Q: The target is a nuclear transport factor 2 family protein from Burkholderiaceae: MQTNTTVVQTFYDSLATGDLAKALSCLDENIEWITMWDYRANGRGPDAVAEGVLKPFVTDWKQAALVPDRFVAQDDSVISLGRFDLVHAVTGKRAVGRYAHAWTVKGGRIVRFEQFIDTLAVKNASH

The starting minibinder is: EKTEKEVRKIAKEAIELAEELGLEATAFIFYSPEKGYFFGLFFENDDDDDEKLAELKSLIAALLN

The predicted pose of the binder on its target:
């Protein structure tokens, strides 16, 4: 039986294996993707996520570690908490901090994502 | 079971191999209880050369052993 946490984990695993098409297939066609940093989806849907967030991010960053240390799931909601450790492709600087990801899953697909992140750490590594 | 530091080092070497083949990549490093630390490569553009990707996979497999 596929749980809502399993759907979120499949998305993370697909990103971690470099399979963008599989990662995007986890997303609802009208997904709302809300970020705290400057990489933003311009509208709804998987194409907006890919073009506004994922592709620009992989251009700017050479390594991206995302290490969940806790999942909390109830009803449609899955909260992932953990550490990020990013290496900037141009500056070589590291951005290290903690994140929270709030996922909403309905009908086996991700319908909403909201990111909470230390944006100062990310901005400082970018310069 | 590899540590995060070991996986980051292997991921850096994998990026270097990709660059030698003319591929620009970003390494994503993840942890799960089932797999421990692991990584994969995201390629920046439309460089979908299956021959280069197969060669890269072979070289990365050698790094992991």
């Amino acid at each position: 039986m596929q749980t809502n946490t399993t759907v979120v984990q499949t998305f993370y695993d697909s990103l971690a294996t470099g399979d963008l098409a599989k990662a995007l297939s986890c997303l609802d066609e009208n997904i709302e993707w809300i970020t705290m940093w400057d990489y933003r989806a311009n509208g709804r849907g998987p194409d907006a996520v890919a073009e506004g967030v994922l592709k620009p991010f992989v251009t700017d960053w050479k390594q991206a570690a995302l290490v969940p240390d806790r999942f909390v799931a109830q009803d449609d909601s899955v909260i992932s908490l953990g550490r990020f450790d990013l290496v900037h492709a141009v500056t070589g600087k590291r951005a290290v901090g903690r994140y929270a990801h709030a996922w909403t899953v309905k009908g086996g697909r991700i319908v909403r994502f909201e990111q909470f992140i230390d944006t100062l750490a990310v901005k400082n590594a970018s310069h | 079971e590899k540590t995060e530091k070991e996986v980051r080092k292997i991921a850096k070497e994998a990026i270097e191999l990709a660059e030698e083949l003319g591929l620009e990549a970003t390494a994503f490093i993840f942890y799960s209880p089932e797999k421990g630390y692991f990584f994969g490569l995201f390629f920046e553009n439309d460089d979908d050369d299956d021959e280069k990707l197969a060669e890269l996979k072979s070289l990365i497999a050698a790094l992991l052993n």

A: All structures and outcomes here are computed predictions, untested by experiment.

Q: What is the expected binding outcome of Thr26Glu with Gly40Ile?

A: Probably greatly diminished binding, with no reliable pose. Binder Thr26 originally hydrogen-bonds to the backbone of target Val58 and Trp61, and binder Gly40 makes a backbone bond with target Ala16. Larger side chains may crowd these close approaches.

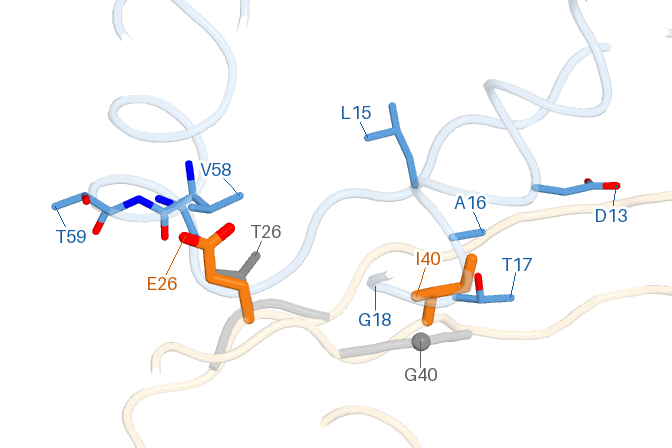
Thr26Glu and Gly40Ile overlaid on the earlier pose near target Ala16, Val58 and Trp61, with old side chains gray, new ones orange and target residues blue. The close-ups each come from a single predicted structure, whose polar contacts are dashed; the discussion ignores those that don't recur across predictions.

Q: Do Arg8Gln and Ala27Met render the binder less effective?

A: Yes, less effective in the prediction, and the pose becomes uncertain. Glutamine cannot reproduce binder Arg8's salt bridge to target Asp85. Methionine adds bulk where the binder's backbone pairs with target Lys62 and Ala64. Either could be responsible.

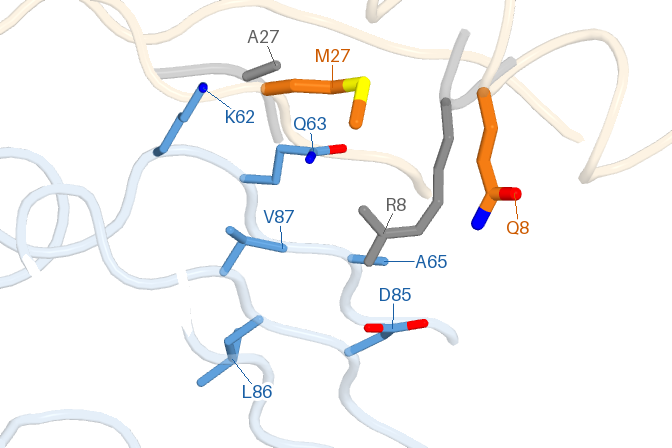
Arg8Gln and Ala27Met near target Lys62, Gln63 and Asp85.

Q: Weaker or stronger: the binder with Phe28Met and Phe30Ile?

A: Much stronger, as modelled, so this becomes the baseline. Binder position 28 trades target Phe57 and Val58 for Leu15, keeping Ala64. Position 30 still touches target Tyr12, Ala16 and Leu66. Binder Tyr31 gains backbone hydrogen bonds to target Gln9 and Leu66, suggesting that slimmer hydrophobic side chains let the strand settle closer.

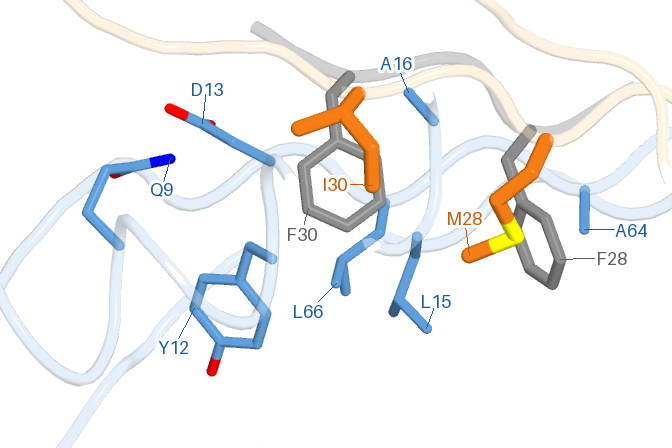
Phe28Met and Phe30Ile among target Tyr12, Leu15, Ala16, Ala64 and Leu66.

Q: Should I prioritize Ser32Tyr with Tyr37Leu?

A: No, predicted binding falls sharply, and no dependable pose emerges. In the baseline, binder Ser32 rests against target Gln9, and binder Tyr37 against target Val67. Added bulk at the first site or the missing ring at the second may spoil the fit.

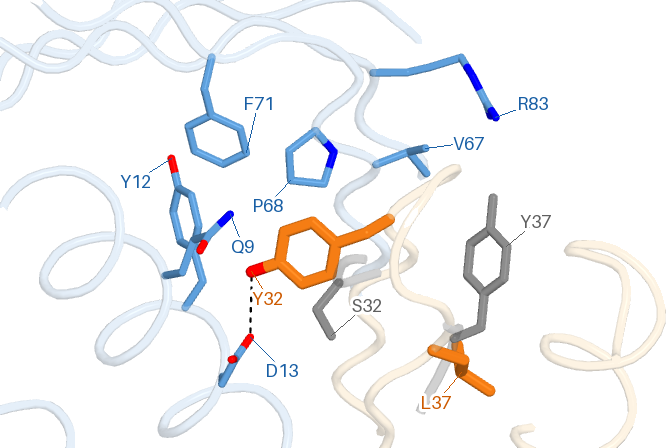
Ser32Tyr and Tyr37Leu near target Gln9 and Val67.

Q: What is the expected outcome of Pro33Leu?

A: Probably much weaker binding. Either residue in this binder loop only grazes target Gln9, and contacts are even gained elsewhere, so the contacts don't explain it. Proline's rigidity may help shape the loop.

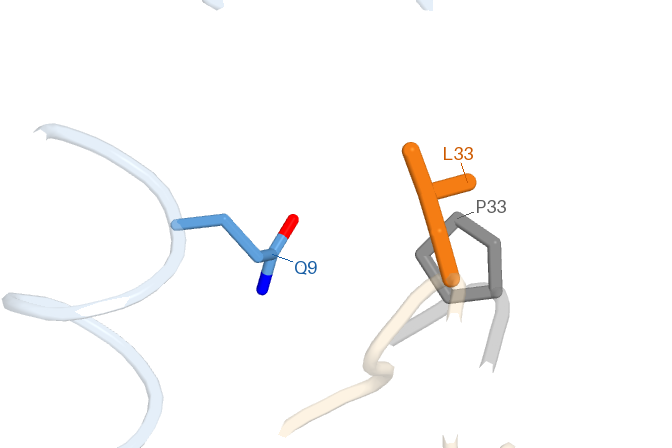
Pro33Leu beside target Gln9.

Q: Does Ala27Val make the binder less effective?

A: Yes, it is predicted to be far less effective, with no trustworthy pose. Binder Ala27 pairs with the backbone of target Lys62 and Ala64. Valine usually suits strands, but its branched side chain may lack room here.

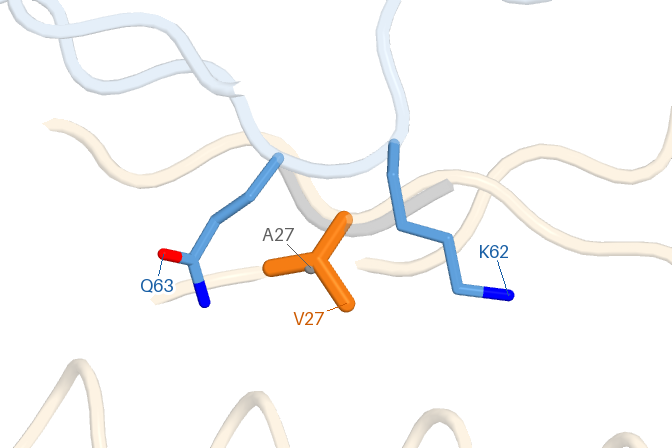
Ala27Val beside target Lys62 and Gln63.

Q: Weaker or stronger with Glu19Ala and Leu41Phe?

A: Much weaker, by prediction. Alanine removes the salt bridge between the binder's first helix and target Lys62. Binder position 41 brushes target Gly18, and as phenylalanine also Ala16 and Thr17. The lost charge pair is a plausible cause, though the swaps aren't separated.

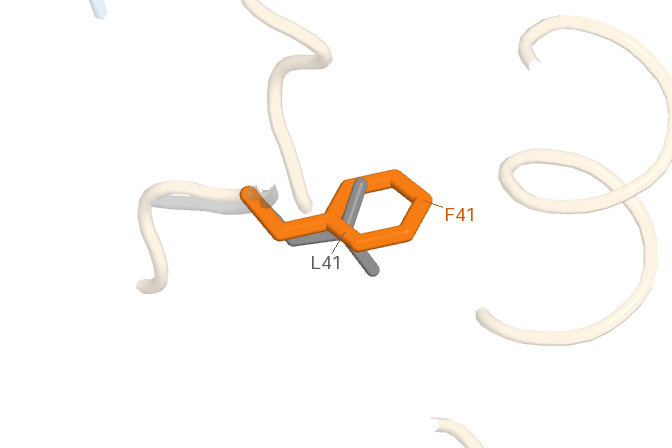
Close-up of Leu41Phe, with no target residue near enough to draw.

Q: Should I prioritize Phe38Gln?

A: Yes, predicted binding rises, and the swap joins the baseline. On the binder's second strand, Phe38 lies against target Asp13 and Ala16. Glutamine keeps the Ala16 contact and hydrogen-bonds to Asp13, whose carboxylate likely prefers an amide to a ring. Binder Ile30 also reaches target Leu15.

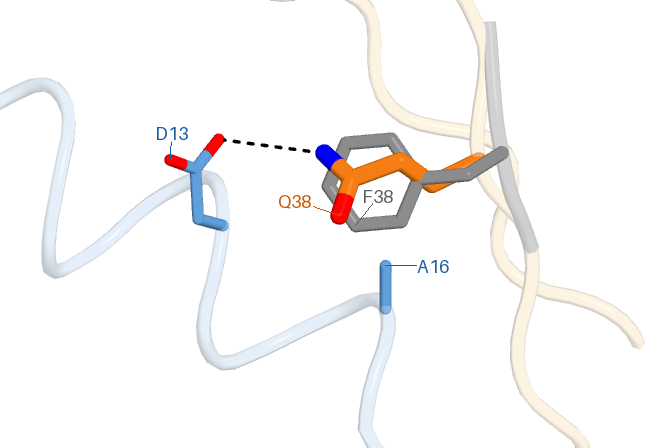
Phe38Gln beside target Asp13 and Ala16.

Q: What outcome is expected for Ile29Phe with Tyr31Val?

A: Probably a large loss of binding, with the pose unresolved. Binder Ile29 and Tyr31 pair with the target strand at Ala64 and Leu66, while their side chains cover target Ala65 and Val67. Resizing them may disturb that pairing.

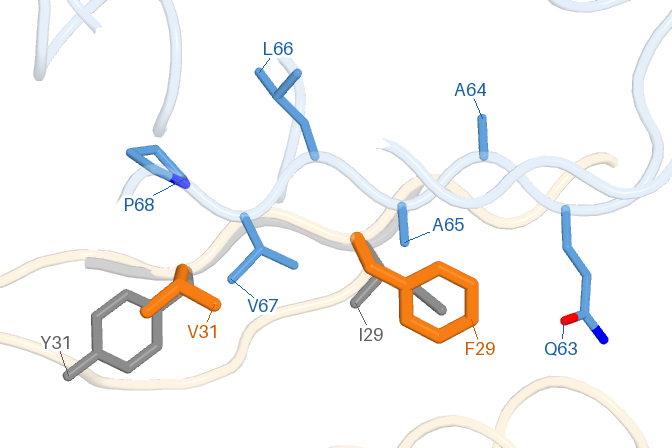
Ile29Phe and Tyr31Val along target Ala64 to Val67.

Q: Do Glu4Phe and Ile30Phe make the binder less effective?

A: Yes, far less effective, as computed. Binder position 4 exchanges a salt bridge with target Arg83 for packing against Ala65 and Asp85. Position 30 keeps its neighbors, but binder Tyr31 loses its hydrogen bond to target Gln9. The restored ring may displace the strand, and the lost charge may matter too.

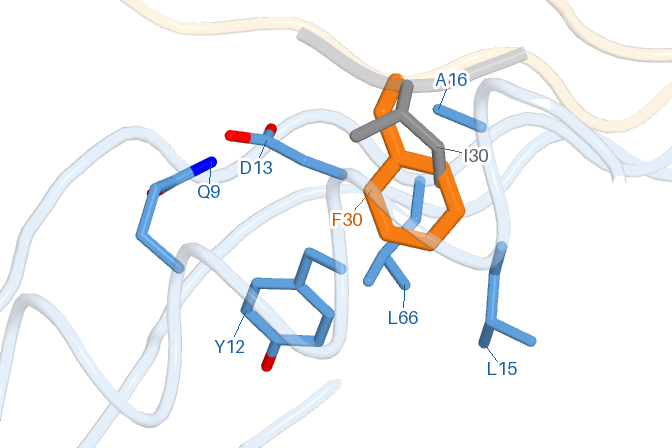
Ile30Phe among target Tyr12, Leu15, Ala16 and Leu66.

Q: Weaker or stronger with Ala25Gly and Phe42Leu?

A: Weaker, in the model. Binder position 25 loses its backbone hydrogen bond to target Lys62, perhaps because glycine loosens the strand. Binder Leu42 retains target Gly18 and Val58 but misses Leu15, Asp19 and Leu20, which the broader ring reaches.

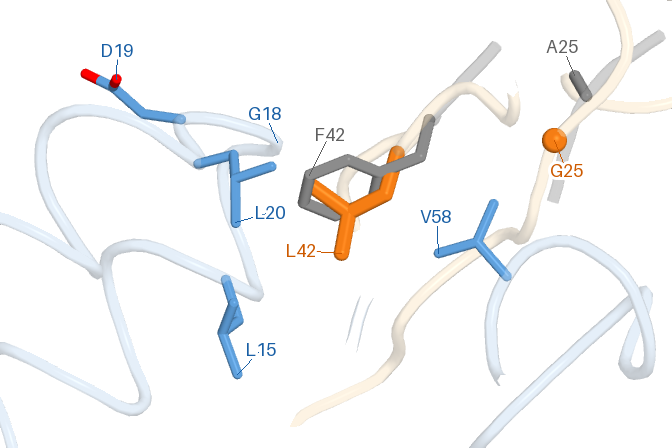
Ala25Gly and Phe42Leu, with target Leu15, Gly18, Leu20 and Val58.

Q: Should I prioritize Ala27Ile?

A: No, predicted binding drops steeply. Isoleucine keeps the backbone pairing and adds contact with target Gln63, but binder Arg8, Ala25 and Tyr31 lose backbone hydrogen bonds to target Gln63, Lys62 and Gln9, respectively. Its bulk seems to shift the surrounding interface.

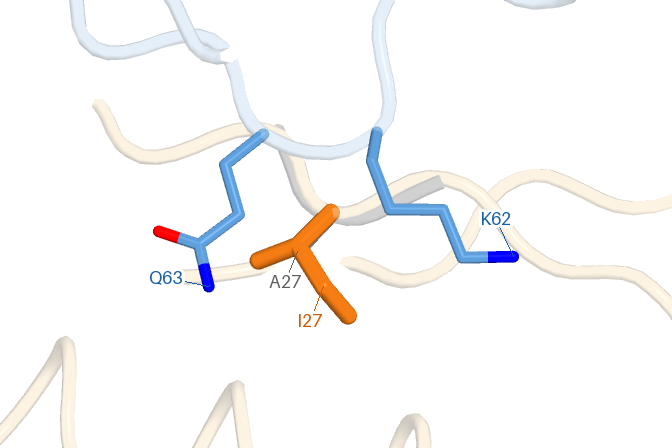
Ala27Ile beside target Lys62 and Gln63.

Q: What is the expected outcome of Thr26Ser with Glu44Leu?

A: Probably improved binding, and both enter the baseline. Binder Ser26 preserves the hydrogen bonds to the backbone of target Val58 and Trp61. In a binder loop, Glu44 hardly reaches target Thr59, whereas leucine nestles against Val58 and Thr59. Binder Met28 also picks up target Phe57. Extra hydrophobic contact may explain the gain, though neither swap is tested alone.

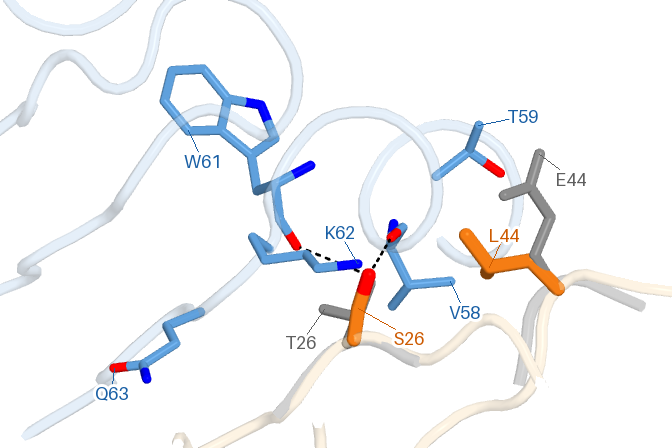
Thr26Ser and Glu44Leu near target Val58, Thr59 and Trp61.

Q: Do Lys12Glu and Ala27Ile render this baseline less effective?

A: Yes, predicted binding is weaker. Binder position 12 only skims target Gln63 with either charge. Ile27 again presses on Gln63, while binder Arg8 loses hydrogen bonds involving target Gln63 and Asp85, and binder Ile15 leaves target Lys62. The helix may be nudged away.

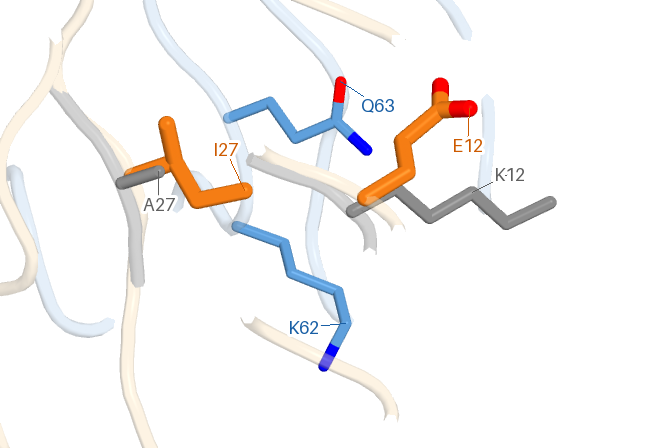
Lys12Glu and Ala27Ile near target Lys62 and Gln63.

Q: Weaker or stronger with Ser32Asn?

A: Neither, by prediction, so serine stays. Asparagine keeps the contact with target Gln9 and hydrogen-bonds to target Asp13, which also gains a salt bridge from binder Lys35. Binder Gln38 loses target Ala16, however, so the changes may cancel.

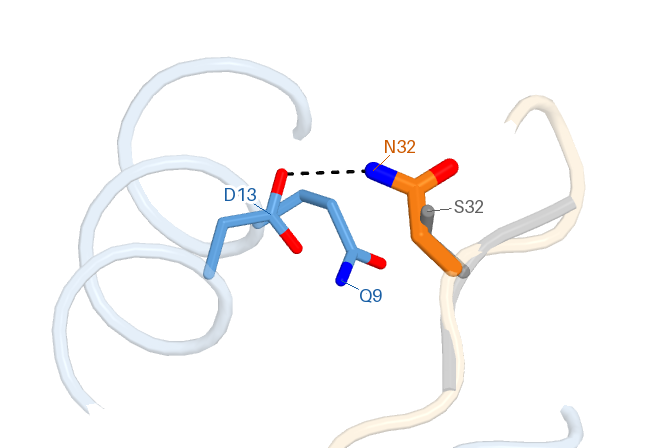
Ser32Asn beside target Gln9 and Asp13.

Q: Should I prioritize Ala27Ile alone on the current baseline?

A: No, predicted binding falls. The strand pairing survives and target Gln63 gains packing contacts, but binder Arg8 again loses its backbone hydrogen bond to Gln63. Isoleucine is thus unfavorable even without Lys12Glu, plausibly through crowding.

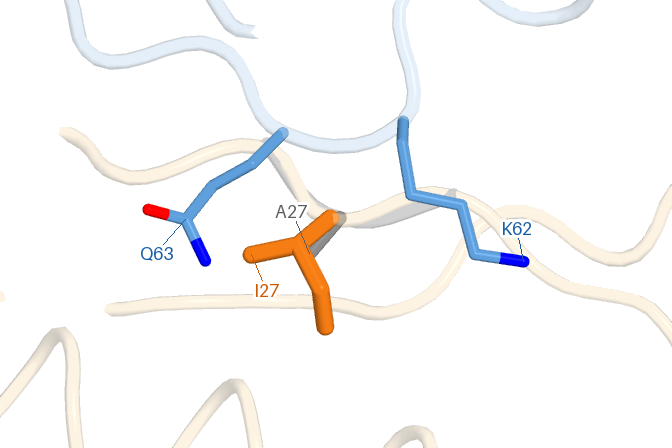
Ala27Ile next to target Lys62 and Gln63.

Q: Which design is best overall?

A: The baseline carrying Thr26Ser, Phe28Met, Phe30Ile, Phe38Gln and Glu44Leu. It is predicted to bind far better than the start, with a confidently modelled interface.

Its sequence is: EKTEKEVRKIAKEAIELAEELGLEASAMIIYSPEKGYQFGLFFLNDDDDDEKLAELKSLIAALLN

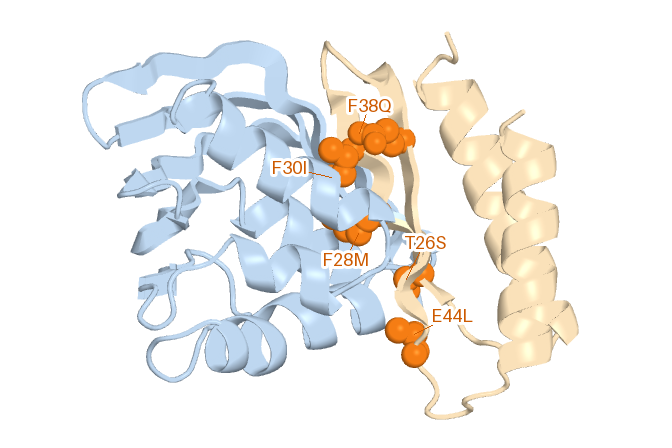
The final complex, with the target pale blue, the binder pale orange and changed side chains as orange spheres.

Q: What does this target want from a binder?

A: The predictions favor a closely fitted strand, with binder Ala27, Ile29 and Tyr31 pairing with the backbone of target Lys62, Ala64 and Leu66. Nonaromatic hydrophobic side chains at binder positions 28 and 30 suit the patch around target Tyr12, Leu15, Ala16 and Leu66, while Phe42 and Leu44 cover target Val58 and nearby residues.

Around this core, they favor a small hydroxyl side chain at binder position 26 and an amide at 38, facing target Asp13. The best design also keeps binder Glu4, Arg8 and Glu19 paired with target Arg83, Asp85 and Lys62, respectively.

They argue against enlarging binder Ala27 or replacing Pro33 with leucine. On evidence from paired swaps only, they also discourage removing those salt bridges, adding bulk at Gly40, or shrinking Tyr31, Tyr37 or Phe42.